# Reshaping a minibinder against Parkinson disease protein 7 homolog

The target was Parkinson disease protein 7 homolog.

Target sequence: MASKRALVILAKGAEEMETVIPVDVMRRAGIKVTVAGLAGKDPVQCSRDVMICPDTSLEDAKTQGPYDVVVLPGGNLGAQNLSESPMVKEILKEQESRKGLIAAICAGPTALLAHEVGFGCKVTTHPLAKDKMMNGSHYSYSESRVEKDGLILTSRGPGTSFEFALAIVEALVGKDMANQVKAPLVLKD

Starting binder sequence: QKKKEKYKEIGKKIYEKHKDIISEDKAEQFLRIGIFVFEMQEKKKEKGEKLLTEEELEKKFILMVLFSVNVSPEEREIAKELFDALYEIYKQ

Here is the predicted structure of the unmutated complex.
């Protein structure tokens, strides 16, 4: 099988750690990661004012699908921008229909609610996003640092970014590869 | 509905008062967070759930603001002013 492919959707207001750490970790695992700018190819101003240059526009990245995982970083404004995008809805619905993995962290899972994706799943979010995520009671809520229910993988915030990323790696390329990637990261025990 | 439009009106007024300090984009983010906080409180009221006190609502609002964007000390005072104005509308 050819290398697994990941789409990371980068919107204005995204959380930098939740963007960069999964990209870094997935690439260490040999996953072909495309960082796609929601609004185009221009640098994206993230939640703490770090400017991140996407690899391409989301419009272009969509034509290069499908992807083995679609990844939604958090950031309150970032998640709102993902929630308001019809193109994000199309990508998520297509991923769900093909039974592909969807991973979302922090406020990012609220875009799943907005686009009516993964209803019935057990999810986690940033604590401050819980009320929004549970609006309408479409999900079961977990306080686990990482939660995976079928094809929906969620995590809580910047401090869980490595755990989130390694869970994606495990889901796509297996536990042995996740452990090999983890060792040189020198994570705290 | 009518409260939401009043929230937006007061949000514009507070932005105009402080536009030499806060950007229009950031003031809009404060307002969206404030509207969300009070709309969730109204939903709790409709469901007969335990309501947050004014102090708890303010704490939640400020934490969500600080979670969302970089905020100077001056901008934090603007956020508190906005919260107070929104709360006055909410309790009507």

Every structure and binding outcome described here was computed, and none was measured.

## Round 1

Replacing binder Ile33 and Asn70 with Met weakened predicted binding. In the starting design, Ile33 on helix 2 only grazed target Asn76, while the loop residue Asn70 lay against target Arg48 and hydrogen-bonded to target Asp49. The variant had no reliable pose. Methionine cannot donate that hydrogen bond, which may have mattered. The starting design remained the incumbent.

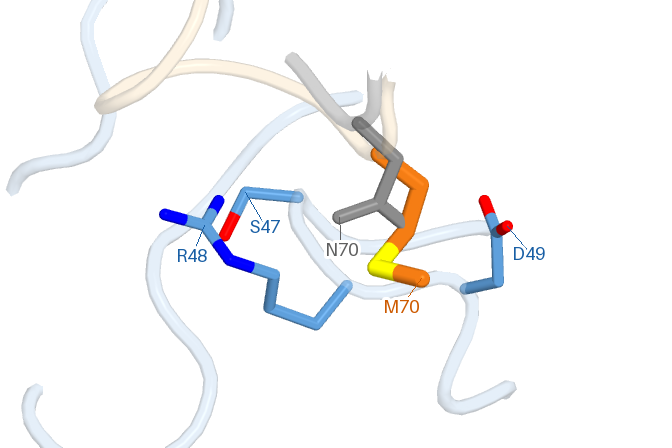
Binder Asn70 to Met, with the old side chain gray, the new one orange, and target Ser47, Arg48 and Asp49 blue. Only one of the repeated predictions is pictured each time, with dashes for its possible hydrogen bonds; the text counts only contacts that most of the models share.

## Round 2

With binder Lys43 to Arg and Leu66 to Tyr, the modelled complex stayed about as stable as the incumbent, which was kept. On helix 2, Arg43 rested against target Asn135, where lysine had made a hydrogen bond. On helix 3, Tyr66 preserved leucine's backbone hydrogen bond to target Arg48, a kind of contact that needs no particular side chain.

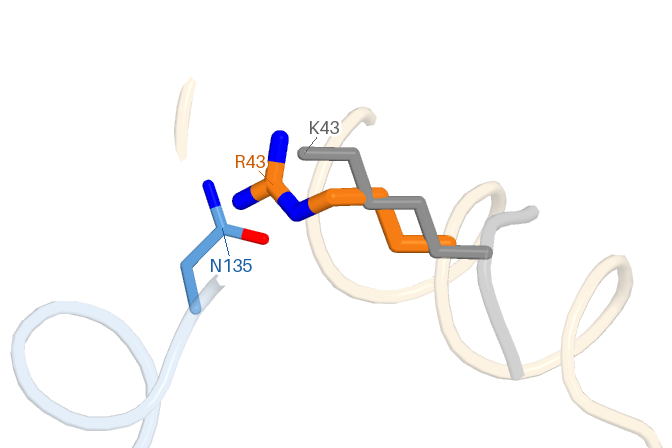
Binder Lys43 to Arg beside target Asn135.

## Round 3

The predicted grip of the binder carrying Ile33 to Leu and Leu66 to Trp loosened, and the incumbent stood. The old residues had brushed target Asn76 and bonded through the backbone to target Arg48, respectively. The variant could not be placed with confidence. Altered branching or the bulky indole might have spoiled the fit.

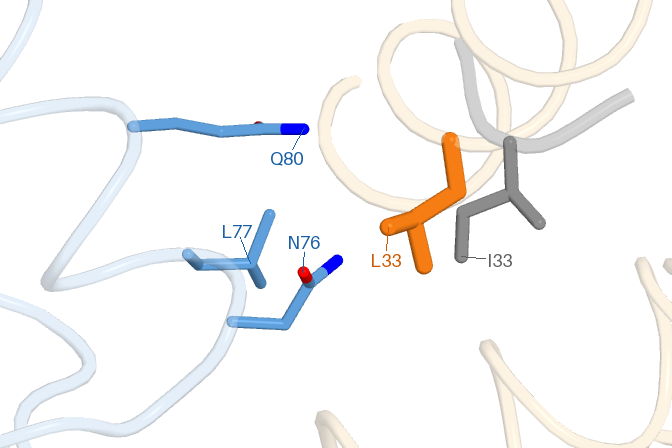
Binder Ile33 to Leu with target Asn76, Leu77 and Gln80.

## Round 4

The predictions placed binder Lys4 to Arg with Val69 to Met above the incumbent, and both replacements were carried forward. Position 4, on helix 1, had no lasting target contact in either form. In the loop, Val69 had only skimmed target Ser47 and Arg48, whereas Met69 made a backbone hydrogen bond to that arginine. Binder Asn70 also gained a bond to the same arginine's backbone, suggesting a better-seated loop.

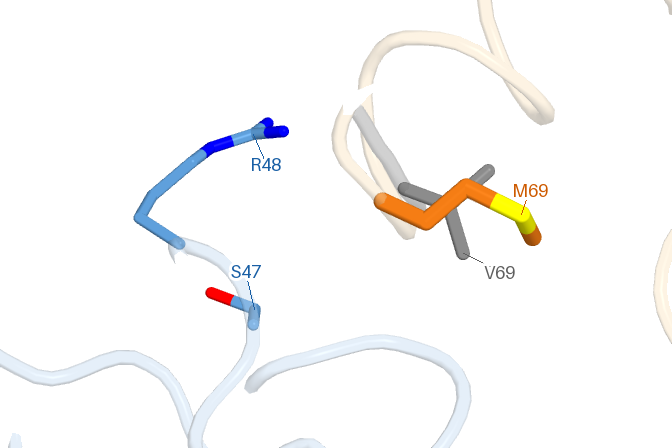
Binder Val69 to Met near target Ser47 and Arg48.

## Round 5

For predicted binding, binder Arg32 to Tyr with Asn70 to Asp was detrimental, and neither was kept. Arg32, on helix 2, had formed a salt bridge with target Glu84, and Asn70 had hydrogen-bonded to target Arg48 and Asp49. No dependable pose emerged. Tyrosine lacks the charge for the bridge, and aspartate could repel target Asp49, so either might have hurt.

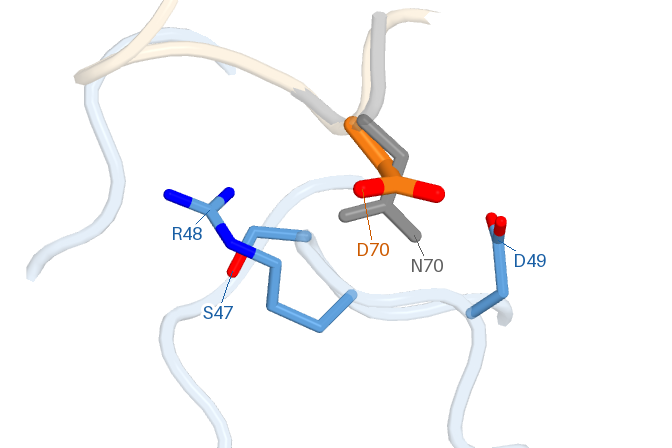
Binder Asn70 to Asp with target Ser47, Arg48 and Asp49.

## Round 6

In terms of expected binding, Gln41 to Arg and Lys80 to Glu put the binder on par with the incumbent, which stayed. These positions, on helices 2 and 4, made no steady target contact before or after, consistent with their tolerating new charges.

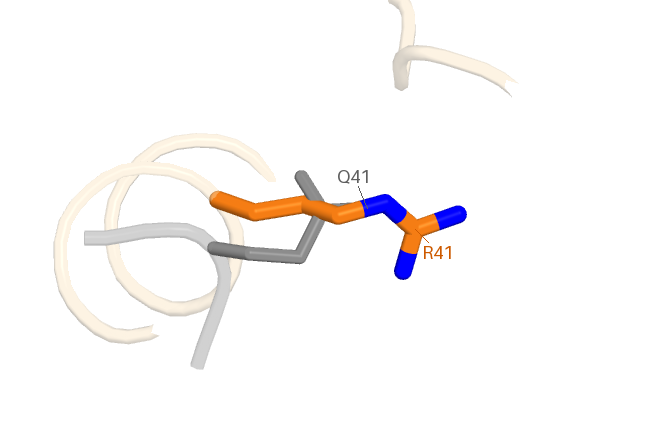
Binder Gln41 to Arg, with no target residue close enough to draw.

## Round 7

Binder Phe36 to Ile and Lys47 to Arg strengthened predicted binding and gave a new incumbent. Both lay on helix 2. Phe36 had leaned on target Lys132, while the smaller Ile36 settled against target Gln80. Lys47 had lacked a steady partner, but arginine, with its long reach and several donor groups, hydrogen-bonded to target Asn135. Binder Met64 also came to rest on target Asn76. Either replacement could have supplied the gain.

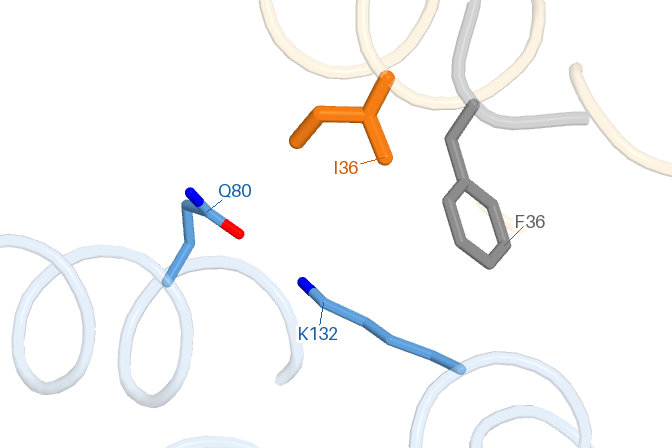
Binder Phe36 to Ile with target Gln80 and Lys132.

## Round 8

Owing to binder Ile36 to His and Phe67 to Leu, the modelled complex weakened greatly, and the pair was dropped. His36 gave up the contact with target Gln80 and only grazed target Lys132. On helix 3, Phe67 had nestled against target Asn76, Cys106, His126 and Leu128. Leucine kept only the last of these, along with the backbone bond to target Arg48.

Binder Met64 also left target Asn76. New contacts from binder Arg32 to target Gln80 and from binder Lys44 to target Asp131 apparently did not compensate.

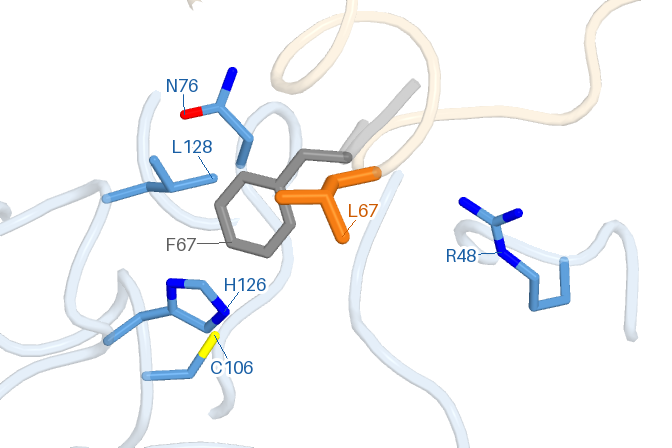
Binder Phe67 to Leu among target Arg48, Asn76, Cys106, His126 and Leu128.

## Round 9

With Gln29 to Glu, Phe67 to Tyr and Met69 to Ile, the binder's computed grip loosened sharply, leaving the incumbent in place. Gln29, on helix 2, had lain against target Leu77, and the other two residues had made backbone bonds to target Arg48. The variant found no convincing pose. A charge beside leucine, an added hydroxyl or a branched loop residue could each have interfered.

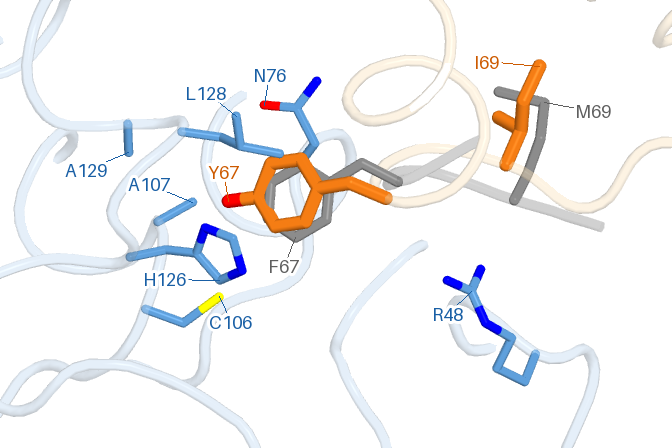
Binder Phe67 to Tyr and Met69 to Ile, with target residues including Arg48, Asn76, Cys106 and His126.

## Round 10

The predictions ranked binder Ile36 to Glu with Asn70 to Ser below the incumbent, so both were discarded. Glu36 traded packing against target Gln80 for a salt bridge with target Lys132. The shorter Ser70 lost asparagine's hydrogen bonds and merely brushed target Ser47, Arg48 and Asp49. Binder Met69 lost its bond to target Arg48, and binder Met64 its contact with target Asn76. These losses plausibly outweighed the new bridge.

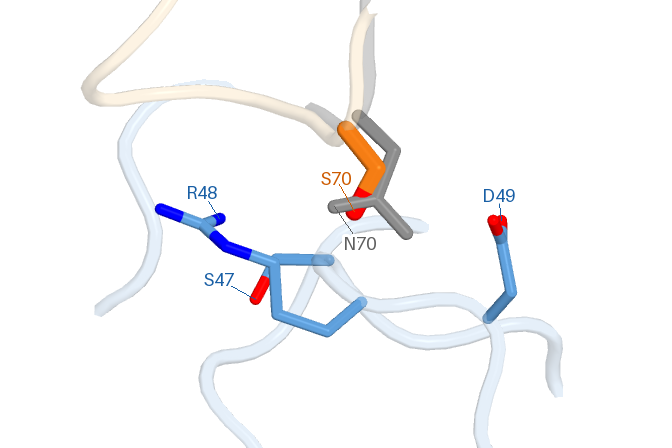
Binder Asn70 to Ser with target Ser47, Arg48 and Asp49.

## Round 11

For modelled binding, binder Gln29 to Glu with Arg47 to Lys was severely detrimental, and the incumbent held. Gln29 had touched target Leu77, and Arg47 had hydrogen-bonded to target Asn135. No trustworthy pose remained. Because earlier incumbents had docked with Lys47, suspicion fell more on placing a carboxylate against the target's nonpolar leucine.

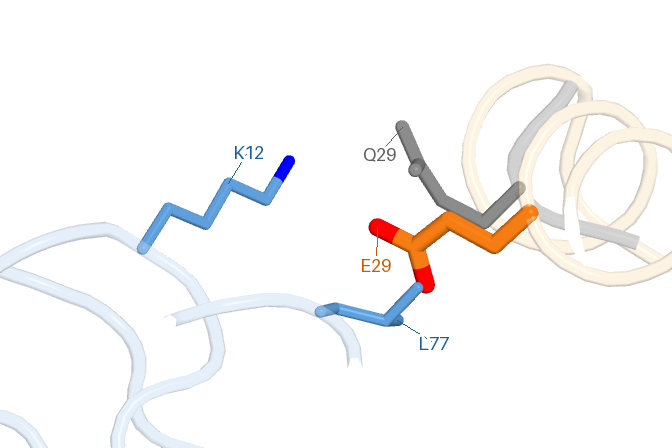
Binder Gln29 to Glu near target Lys12 and Leu77.

## Round 12

In predicted binding, Gln29 to Leu and Asn70 to Tyr made the binder far inferior to the incumbent, and neither was retained. The old contacts with target Leu77, Arg48 and Asp49 gave way to an uncertain pose. Leucine might seem a natural partner for target Leu77, but its effect could not be separated from that of putting a large ring into the hydrogen-bonded loop.

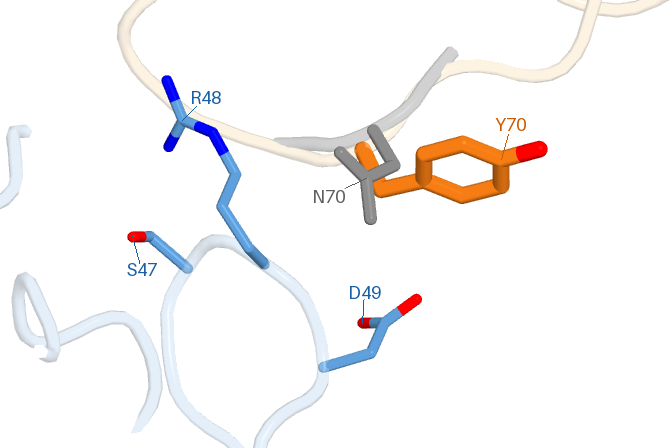
Binder Asn70 to Tyr with target Ser47, Arg48 and Asp49.

## Round 13

Binder Arg32 to Val and Leu66 to Phe greatly weakened predicted binding and were set aside. Arg32 had engaged target Asn81 and Glu84, and the Leu66 backbone had bonded to target Arg48. The variant could not be docked reliably. Since the similar Tyr66 had been tolerated, losing arginine's hydrogen bond and salt bridge seemed the likelier cause.

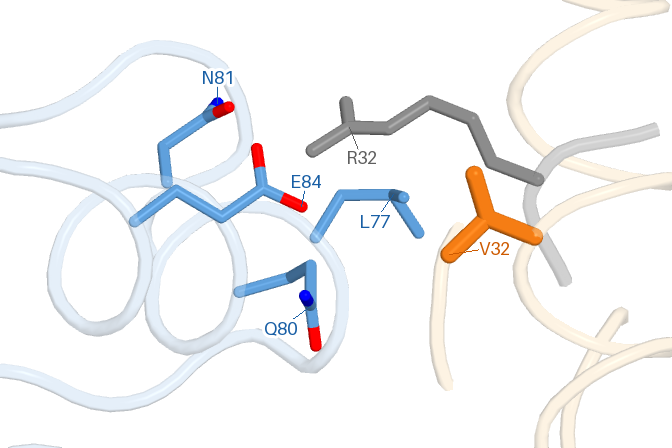
Binder Arg32 to Val with target Leu77, Gln80, Asn81 and Glu84.

## Round 14

Owing to binder Phe30 to Ile, Met40 to Val and Phe67 to Glu, the modelled complex strengthened, and this variant became the incumbent. On helix 2, position 30 had no steady target contact in either form, while Val40 added target Asp131 to methionine's contact with target Lys132. Binder Lys44 gained a salt bridge to that aspartate.

Glu67 kept the backbone bond to target Arg48 but lost all the ring's packing. Binder Met64 also stopped resting on target Asn76, as did binder Asn70 on target Arg48. Gains along helix 2 may have compensated, though the contacts explained this only partly. The ring was evidently dispensable here, which cautioned against blaming round 8 on its loss alone.

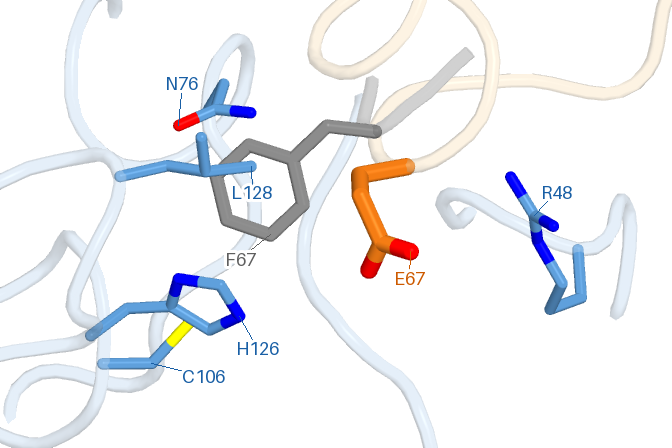
Binder Phe67 to Glu among target Arg48, Asn76, Cys106, His126 and Leu128.

## Round 15

The expected grip of the binder with Ala85 to Glu and Lys91 to Leu loosened greatly, and the incumbent stayed. Neither helix 4 position had a steady target contact before or after. Binder Asn70 lost its bond to the backbone of target Arg48, hinting at an indirect effect, but the contacts did not explain so large a drop.

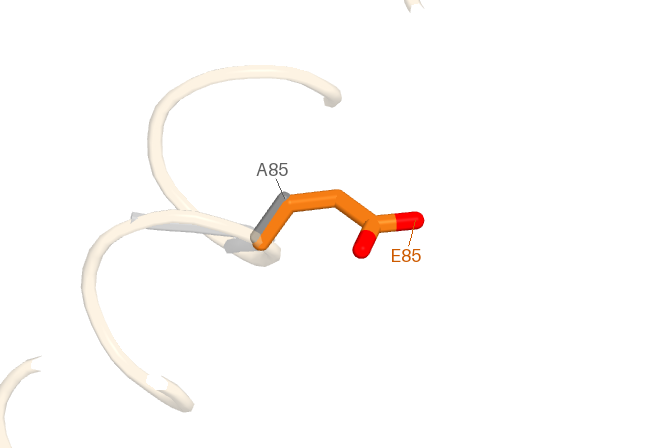
Binder Ala85 to Glu, with the old binder laid onto the new pose and no target residue close enough to draw.

## Round 16

The predictions put binder Glu39 to Asp, Glu42 to Asp and Leu52 to Lys level with the incumbent, which was retained. The helix 2 acids had no steady target partner at either length. In a loop, Lys52 formed a salt bridge with target Asp131, where leucine had made no lasting contact. Binder Lys44 and Arg47 added packing against target Asp131 and Asn135, respectively. With binder Lys44 and Lys60 already paired to that aspartate, another lysine was perhaps redundant.

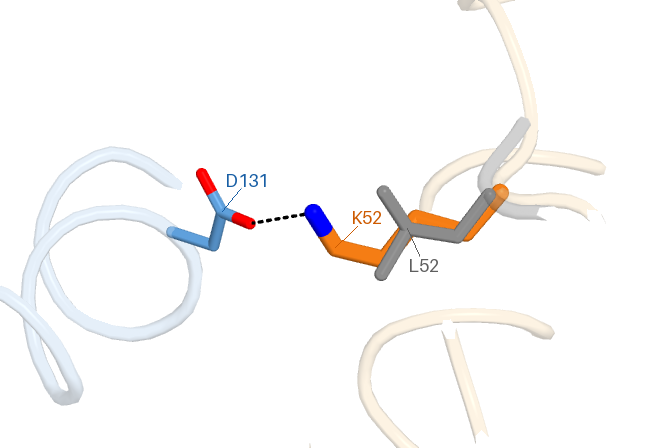
Binder Leu52 to Lys beside target Asp131.

## What the target wanted

The best design came from round 14, with a confidently modelled interface and predicted binding far better than at the start. It carried Lys4 to Arg, Phe30 to Ile, Phe36 to Ile, Met40 to Val, Lys47 to Arg, Phe67 to Glu and Val69 to Met.

Final binder sequence: QKKREKYKEIGKKIYEKHKDIISEDKAEQILRIGIIVFEVQEKKKERGEKLLTEEELEKKFILMVLESMNVSPEEREIAKELFDALYEIYKQ

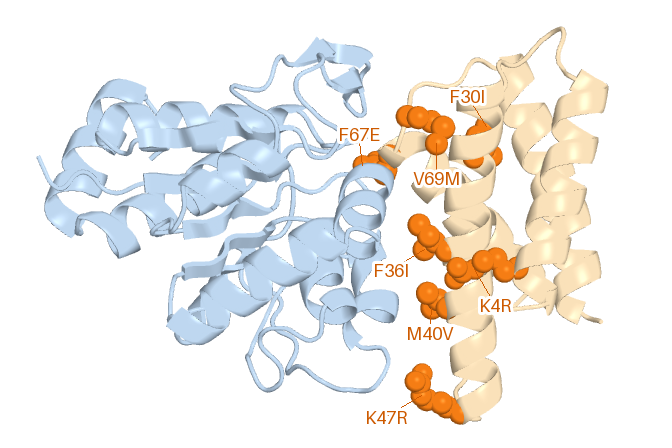
The final complex, with the target pale blue, the binder pale orange, and side chains that differ from the start as orange spheres.

Because replacements always came in groups, preferences at single positions remained inferences. Along binder helix 2, the predictions favored compact nonpolar side chains, with Ile33 on target Leu77, Ile36 on target Gln80, and Val40 on target Asp131 and Lys132. Around these they favored complementary polar groups: binder Asp25 with target Lys12, binder Arg32 with target Asn81 and Glu84, binder Arg47 with target Asn135, and binder Lys44 and Lys60 with target Asp131.

On helix 3, binder Met64 covered target Leu128, and binder Ser68 hydrogen-bonded to target Asn76. The backbones of binder residues 66, 67 and 69 held target Arg48, while binder Asn70, a small neutral amide, bonded to target Arg48 and Asp49.

The predictions argued against replacing binder Gln29, Arg32, Ile33 or Asn70, or making binder position 36 polar, since every variant that did so fared worse. They also warned against assuming that a new salt bridge must help or that a replacement away from the interface must be harmless.